The surface this nanobody covers on its target, a DUF5655 domain-containing protein, is built largely from helices, with loops and a little strand alongside. It presents a mix of hydrophobic, polar and charged side chains. All structures and binding effects described here are computed predictions, not experimental measurements.

The target sequence is: MTKSLESLRLAEAFFAERPELLSTVRAFLTEAWERWPETEVVTQKSQVTLRGPRPFCALSTHIRFPRMPGPCYVTLSLFLPRSLPDLRGGMAVEPYPGRWANHLPLFHPADLDTQLWGWVAEAQAFRNIKT

The starting nanobody is: QLQLVESGGGLVQAGGSLRLSCTASGSATQMGWFRQGPGKEREFVAVIVIRSGRTYYVDSVKGRFTISRDNAKNTLYLQMNSLKSEDTAVYYCAAIGRGPGGKGYWGKGTRVTVSS

Folding the sequences together gives this model.
Amino acid sequence: MTKSLESLRLAEAFFAERPELLSTVRAFLTEAWERWPETEVVTQKSQVTLRGPRPFCALSTHIRFPRMPGPCYVTLSLFLPRSLPDLRGGMAVEPYPGRWANHLPLFHPADLDTQLWGWVAEAQAFRNIKT
Amino acid sequence: QLQLVESGGGLVQAGGSLRLSCTASGSATQMGWFRQGPGKEREFVAVIVIRSGRTYYVDSVKGRFTISRDNAKNTLYLQMNSLKSEDTAVYYCAAIGRGPGGKGYWGKGTRVTVSS
Repeated sequence: MTKSLESLRLAEAFFAERPELLSTVRAFLTEAWERWPETEVVTQKSQVTLRGPRPFCALSTHIRFPRMPGPCYVTLSLFLPRSLPDLRGGMAVEPYPGRWANHLPLFHPADLDTQLWGWVAEAQAFRNIKT
Repeated sequence: QLQLVESGGGLVQAGGSLRLSCTASGSATQMGWFRQGPGKEREFVAVIVIRSGRTYYVDSVKGRFTISRDNAKNTLYLQMNSLKSEDTAVYYCAAIGRGPGGKGYWGKGTRVTVSS
């Protein structure tokens, strides 16, 4: 648990210049840990990454969507072998064959609904079980 | 070392039902089902988080498939209803074991063939 508190502190520091995002970031991280207590949260230069044996999703501010208003959202990136059908105005990119990054905006803790957690669970299961 | 043994696969007509079973030899934090269709890569179907009982499904099976677990028997089930030809695959039980690293384990698979 001390490791989880340190990881949360570092992740919040990553978003310190965007304090309006902290409620959403905190809600996402605490819920992810509740669902998968073994998850590592690693703060990197350009993103906050969630991983088991492999990364399965990340939070960032550098990925923006042309049709979305300003900087009022954090971007969730989900790592899957497929594109998701509706990313709520986000976008899917395939940086390598068969490896998709599915990017979507999170504006508010209320965006963390059953559909979103289903997508996170698929990414978590895929990345943690694939050898 | 966690062993997973599947059963319940077979041939079924479209619109029919099957129930798959998977017995685990030890403790897991998460268990689920993946499938691999002819010429396709293994894909996620459903997972259950053991401690909370939360379940997650790929969209293509929602409302048709139900994952469940009998904790006393350490057995995972997948109830598959309204089967379609696209559900034809080898179905693999999968688990994430307890302990550091959270190692993934696979069963040998059970074949499901859905005929028209």

Residues are numbered sequentially along each chain, without an antibody numbering scheme. At the start, the binder's F34, A94, I96 and W106 gather around target I129, and its F44 lies against target E122 and A125. Binder Y56 and R54 meet the region around target R35, while binder Q30 hydrogen-bonds to target W36 and Q124. Each mutant is built from, and compared with, the best design so far, called the reference.

What's the predicted effect of G104Y on binding? Negative. Binder G104 only grazes target N128, and with tyrosine there the complex has no reliable pose. Glycine takes little room and allows backbone shapes that other residues resist, so either property may matter here. The starting design remains the reference.

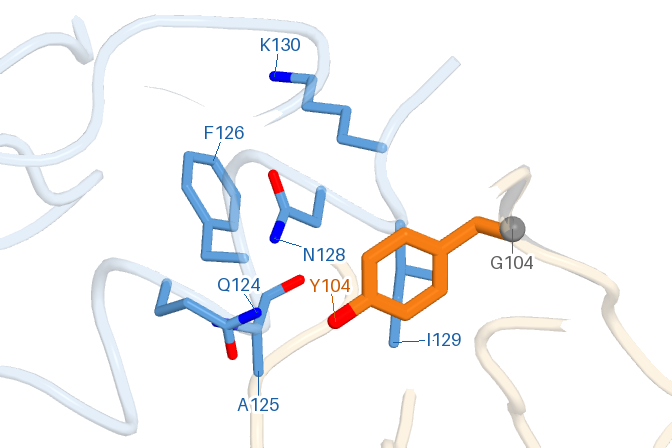
G104Y is laid onto the earlier pose, with the old side chain in gray, the new one in orange and target residues, including N128 and I129, in blue. Only one of the repeated predictions is pictured each time, with dashes for its possible hydrogen bonds; the text goes by what most predictions agree on, which may be fewer bonds.

Where does Q30W/I96Y stand relative to the reference? Behind it in predicted binding. The edits replace the glutamine that hydrogen-bonds to target W36 and Q124 and the isoleucine that rests on target N128 and I129. The mutant cannot be placed with confidence. Two larger rings may crowd the interface, but their effects cannot be separated, and neither is kept.

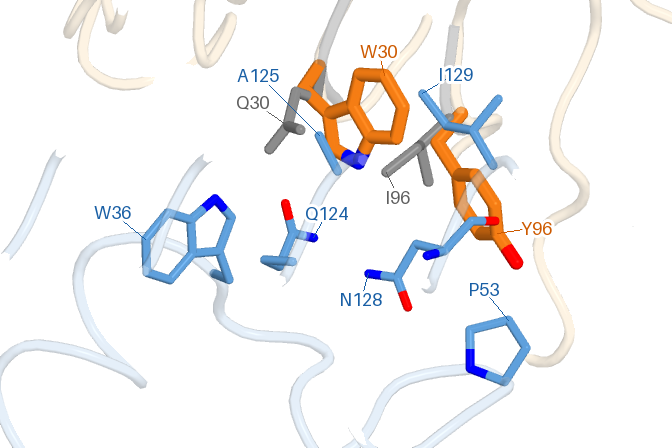
Q30W/I96Y is overlaid on the earlier pose near target W36, Q124, N128 and I129.

What happens to binding when A94W is introduced? It is predicted to decrease. The methyl group of binder A94 sits against target I129, among several other binder side chains. Tryptophan probably needs more room than this cluster offers, and no dependable pose emerges. Alanine stays.

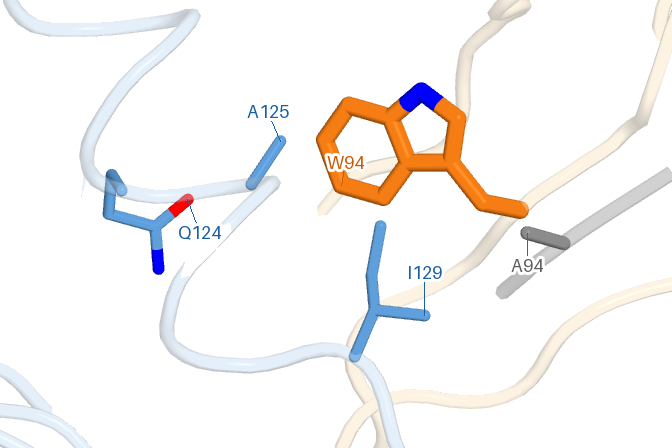
A94W is shown with target Q124, A125 and I129.

Is G101R deleterious to binding? No, it is predicted to be highly advantageous. Where glycine merely brushes target P53, arginine reaches out to form a salt bridge with target E40. It also comes near the positive charge of target R51, but the new attraction apparently outweighs that repulsion. This mutant becomes the reference.

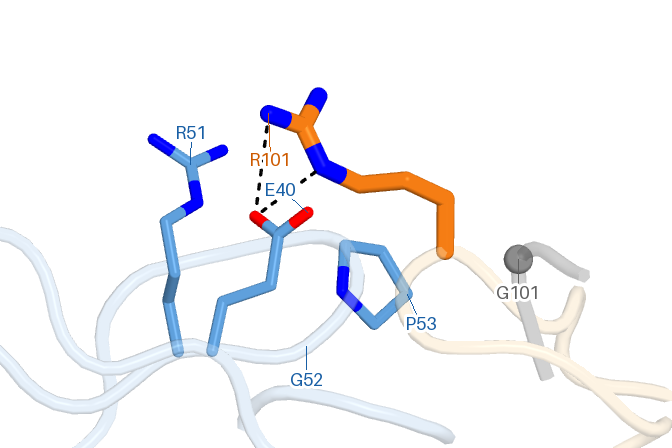
G101R is shown with target E40, R51, G52 and P53.

Would Q30W/G102I be a step backward for this binder? Yes, modelled binding worsens sharply. Binder Q30 gives up its hydrogen-bonding amide, and G102, in light contact with target P53, gains a branched side chain. There is no trustworthy pose to inspect. Both mutants containing Q30W lose ground, which casts suspicion on it, but neither tests it alone. Both edits are dropped.

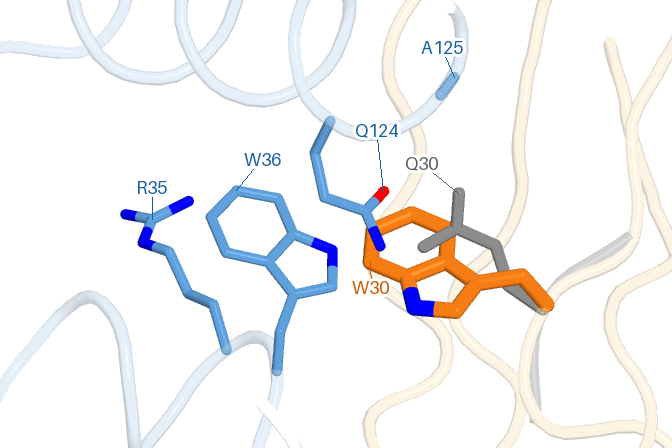
The Q30W edit is overlaid on the earlier pose beside target R35, W36, Q124 and A125.

How does predicted affinity change with T29S/R98Y? It rises substantially. Both binder positions only skim target E38, before and after, and binder Q30 loses its hydrogen bond to target W36, so the contacts do not explain the gain. Neither edit can take the credit alone, and the pair joins G101R in the new reference.

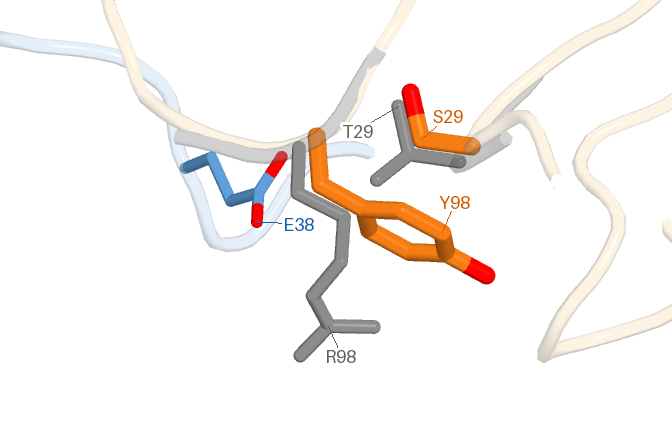
T29S/R98Y is shown with target E38.

In brief, what's the predicted effect of P100E? Strongly negative. Binder P100 lightly touches target E38, G52 and P53, whereas glutamate finds no lasting partner. The backbone of binder G99 also loses a hydrogen bond to target E38. Proline's ring may hold this loop in shape, and a negative charge is probably unwelcome so near a target glutamate. The edit is dropped.

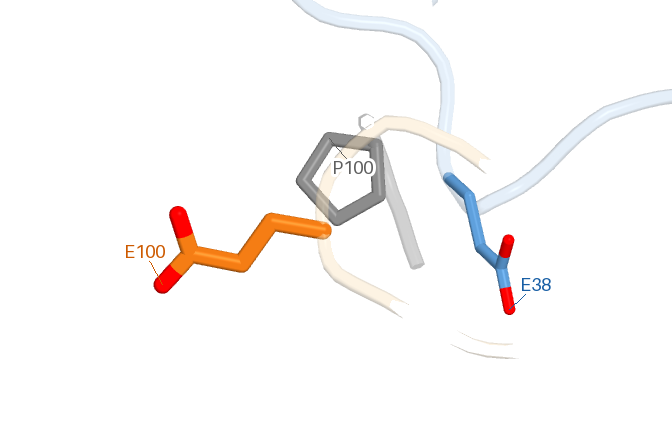
P100E is shown beside target E38.

Where does A95Y stand against the reference? Far behind in predicted binding. Binder A95 has only marginal contact with target I129, and the tyrosine mutant yields no convincing pose. Position 95 lies at the base of the nanobody's third binding loop, where a large ring might disturb the binder's own packing. Alanine is retained.

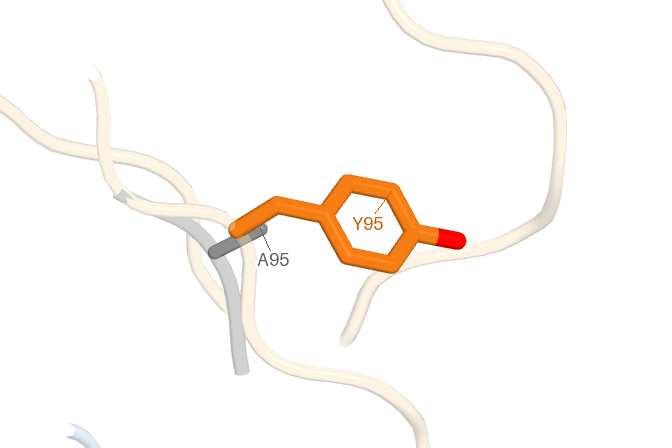
A95Y is overlaid on the earlier pose, with no target residue close enough to draw.

If P100T is introduced, what happens to binding? Predicted binding decreases steeply. Threonine settles against target E38, binder Q30 regains its hydrogen bond to target W36, and binder W106 moves its hydrogen bond from the backbone of target I129 to that of K130. These contacts do not account for the loss. Since an uncharged replacement also fares badly, proline's constraint on the backbone is the likelier common factor. P100 stays.

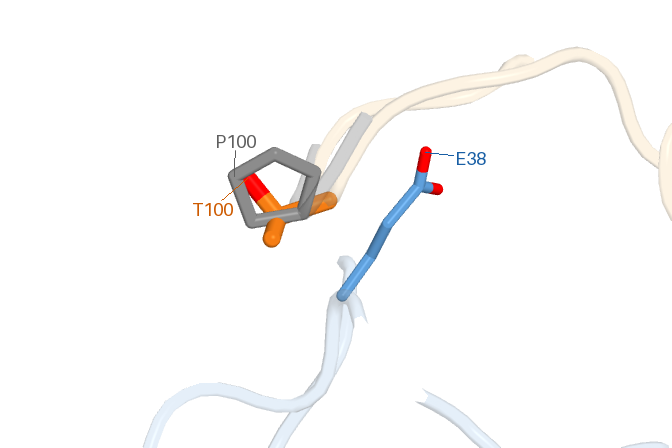
P100T is shown beside target E38.

Is R101Q/K103N deleterious to binding? Yes, it is predicted to be. Glutamine at 101 loses the salt bridge to target E40 and makes no consistent contact. Asparagine at 103 grazes target N128, as lysine does, and also K130. Hydrogen bonds from binder G99 to target E38 and from binder W106 to target I129 disappear too. The missing salt bridge is a plausible cause, given the G101R result, though K103N may contribute. Neither edit is kept.

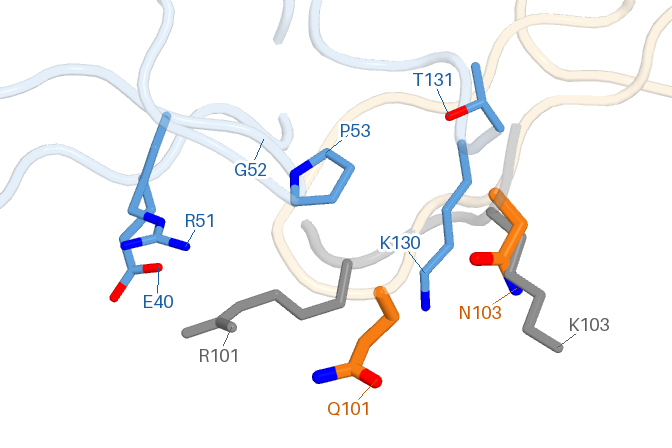
R101Q/K103N is shown with target residues including E40, R51 and K130.

Would I96T be a step backward? No, in the predictions it is more like standing still. The smaller threonine keeps only faint contact with target N128 and I129. Binder W106 loses its hydrogen bond to the target I129 backbone, while binder Q30 recovers one to target W36. These changes may offset each other, and the reference keeps I96.

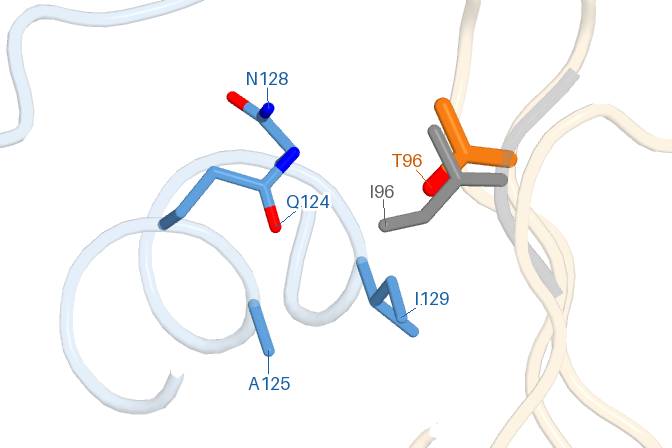
I96T is shown with target Q124, A125, N128 and I129.

What does Y56F do to predicted affinity? It falls a long way. Binder Y56 hydrogen-bonds to target R35 and nestles against target W36, W117 and A121. Phenylalanine keeps the ring and lacks only the hydroxyl, yet the mutant has no reliable pose. That suggests the hydroxyl and its hydrogen bonding help anchor this side of the interface. Tyrosine stays.

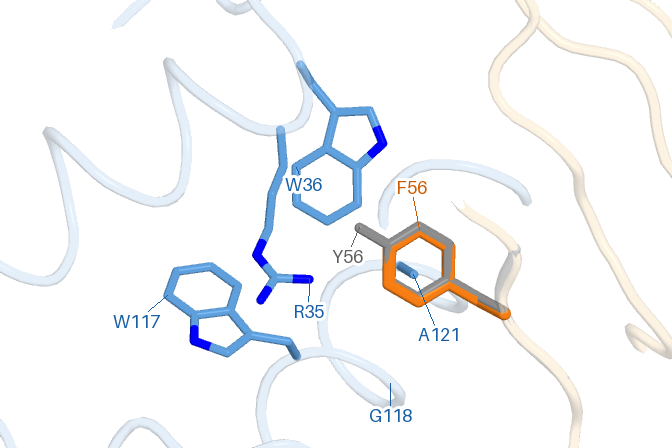
Y56F is overlaid on the earlier pose among target R35, W36, W117, G118 and A121.

What's the expected effect of R54D on binding, in short? Very negative. Binder R54 forms a salt bridge with target E34 and lies against target R35 despite their shared charge. Aspartate might seem a good partner for R35, but it hardly reaches it, and it would tend to repel E34. Binder W106 also loses its hydrogen bond to target I129. Arginine's length and charge both appear useful, and it is retained.

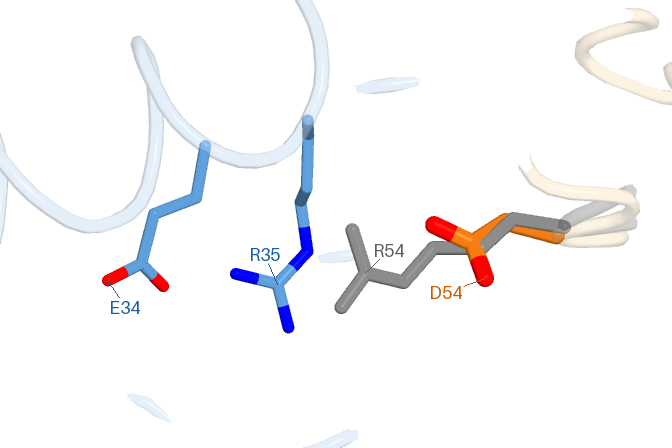
R54D is shown with target E34 and R35.

Where does Y98W rank beside the reference? Level with it in predicted binding. Either ring makes just glancing contact with target E38, so the extra bulk seems to have little to act on. Binder P100 gains packing against target E40 without a clear benefit. The reference keeps Y98.

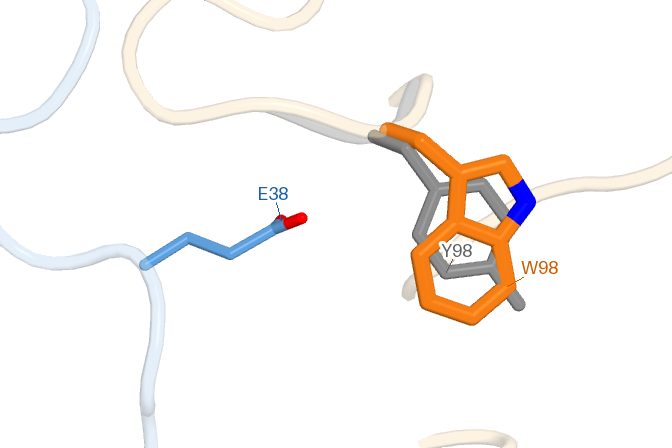
Y98W is shown beside target E38.

What happens to binding once I96K is introduced? It is predicted to increase. Lysine keeps contact with target N128, lies along target P53 and forms a salt bridge with target E38, while binder P100 settles against target E40. The cost comes at target I129, which loses its packing with binder positions 94, 96 and 106 and its hydrogen bond with W106. A long carbon chain with a charged tip seems to suit this spot within reach of an acidic loop residue. I96K enters the reference.

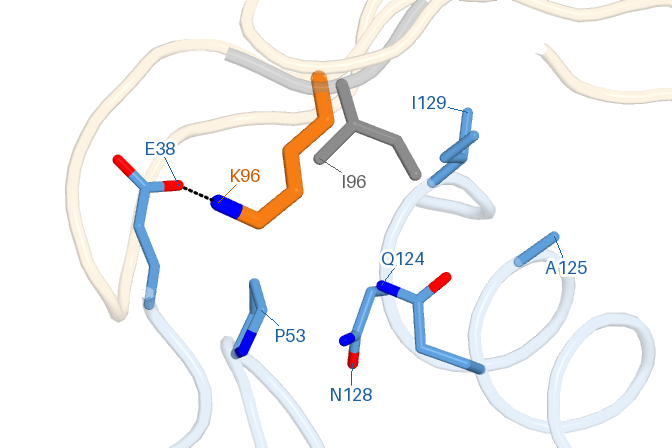
I96K is shown with target residues including E38, P53, N128 and I129.

Is Q30N deleterious to binding? Yes, severely so in the prediction. In the current reference, binder Q30 only brushes target W36, Q124 and I129. Asparagine, shorter by one carbon, makes a hydrogen bond to target Q124, and binder S29 gains one to target E38. The contacts leave the loss unexplained, a reminder that added hydrogen bonds need not improve a design. Glutamine stays.

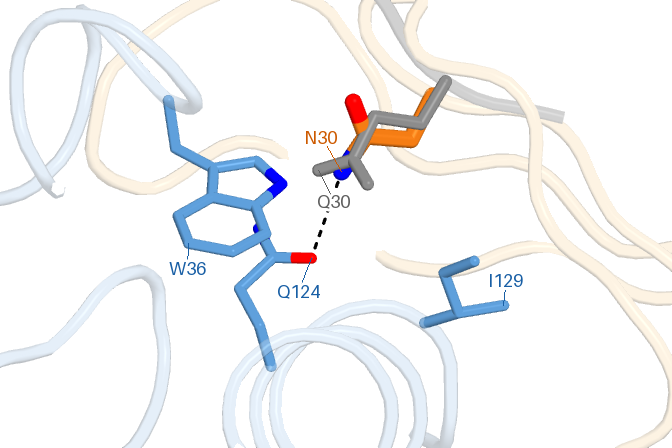
Q30N is shown with target W36, Q124 and I129.

Would K96L be a step backward? No, predicted binding stays about where it is. Leucine gives up the salt bridge with target E38 but rests on target N128 and I129, and binder W106 returns to I129 as well. Hydrophobic packing appears to compensate for the lost charge pair. With no clear gain, the reference keeps K96.

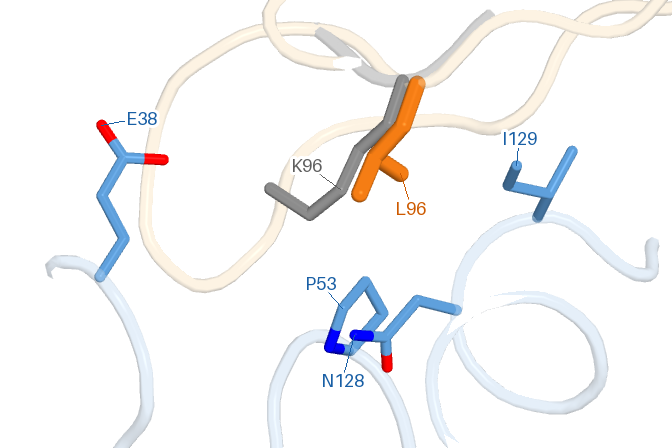
K96L is shown with target E38, P53, N128 and I129.

The best design overall carries T29S/I96K/R98Y/G101R. It ranks far above the start in predicted binding, and its interface is modelled with confidence.

Its sequence is: QLQLVESGGGLVQAGGSLRLSCTASGSASQMGWFRQGPGKEREFVAVIVIRSGRTYYVDSVKGRFTISRDNAKNTLYLQMNSLKSEDTAVYYCAAKGYGPRGKGYWGKGTRVTVSS

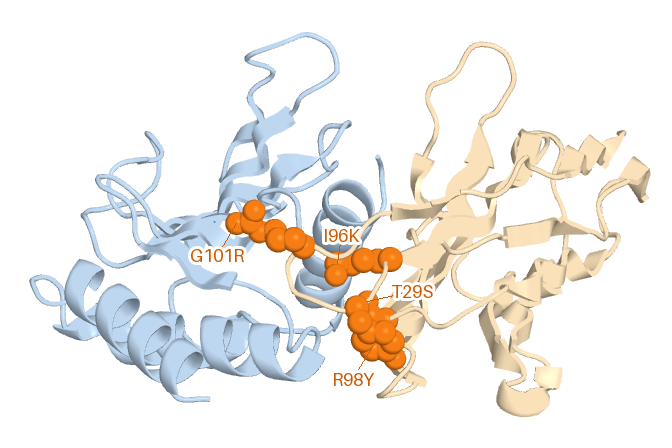
The whole final complex is shown with the target in pale blue, the binder in pale orange and the side chains of T29S/I96K/R98Y/G101R as orange spheres.

Against this target, the predictions favor long, positively charged side chains that reach its glutamates: binder R54 for target E34, R101 for E40 and K96 for E38. Position 96 is the most forgiving of these, since leucine does about as well as lysine. Aromatic residues cover the helical surface and its edges. Binder F34 and F44 meet the patch around target A125, and binder W106 rests on target K130, though none of the three is varied here. At binder position 56, the preference is for tyrosine, with its ring on target W36 and A121 and its hydrogen bond to R35.

The predictions also favor keeping binder P100 and Q30, along with the S29/Y98 pair, with tryptophan tolerated at 98. They argue against large aromatics at binder positions 94, 95 and 104, against acidic residues at 54 and 100, and against even small trims such as shortening Q30 or removing the hydroxyl of Y56.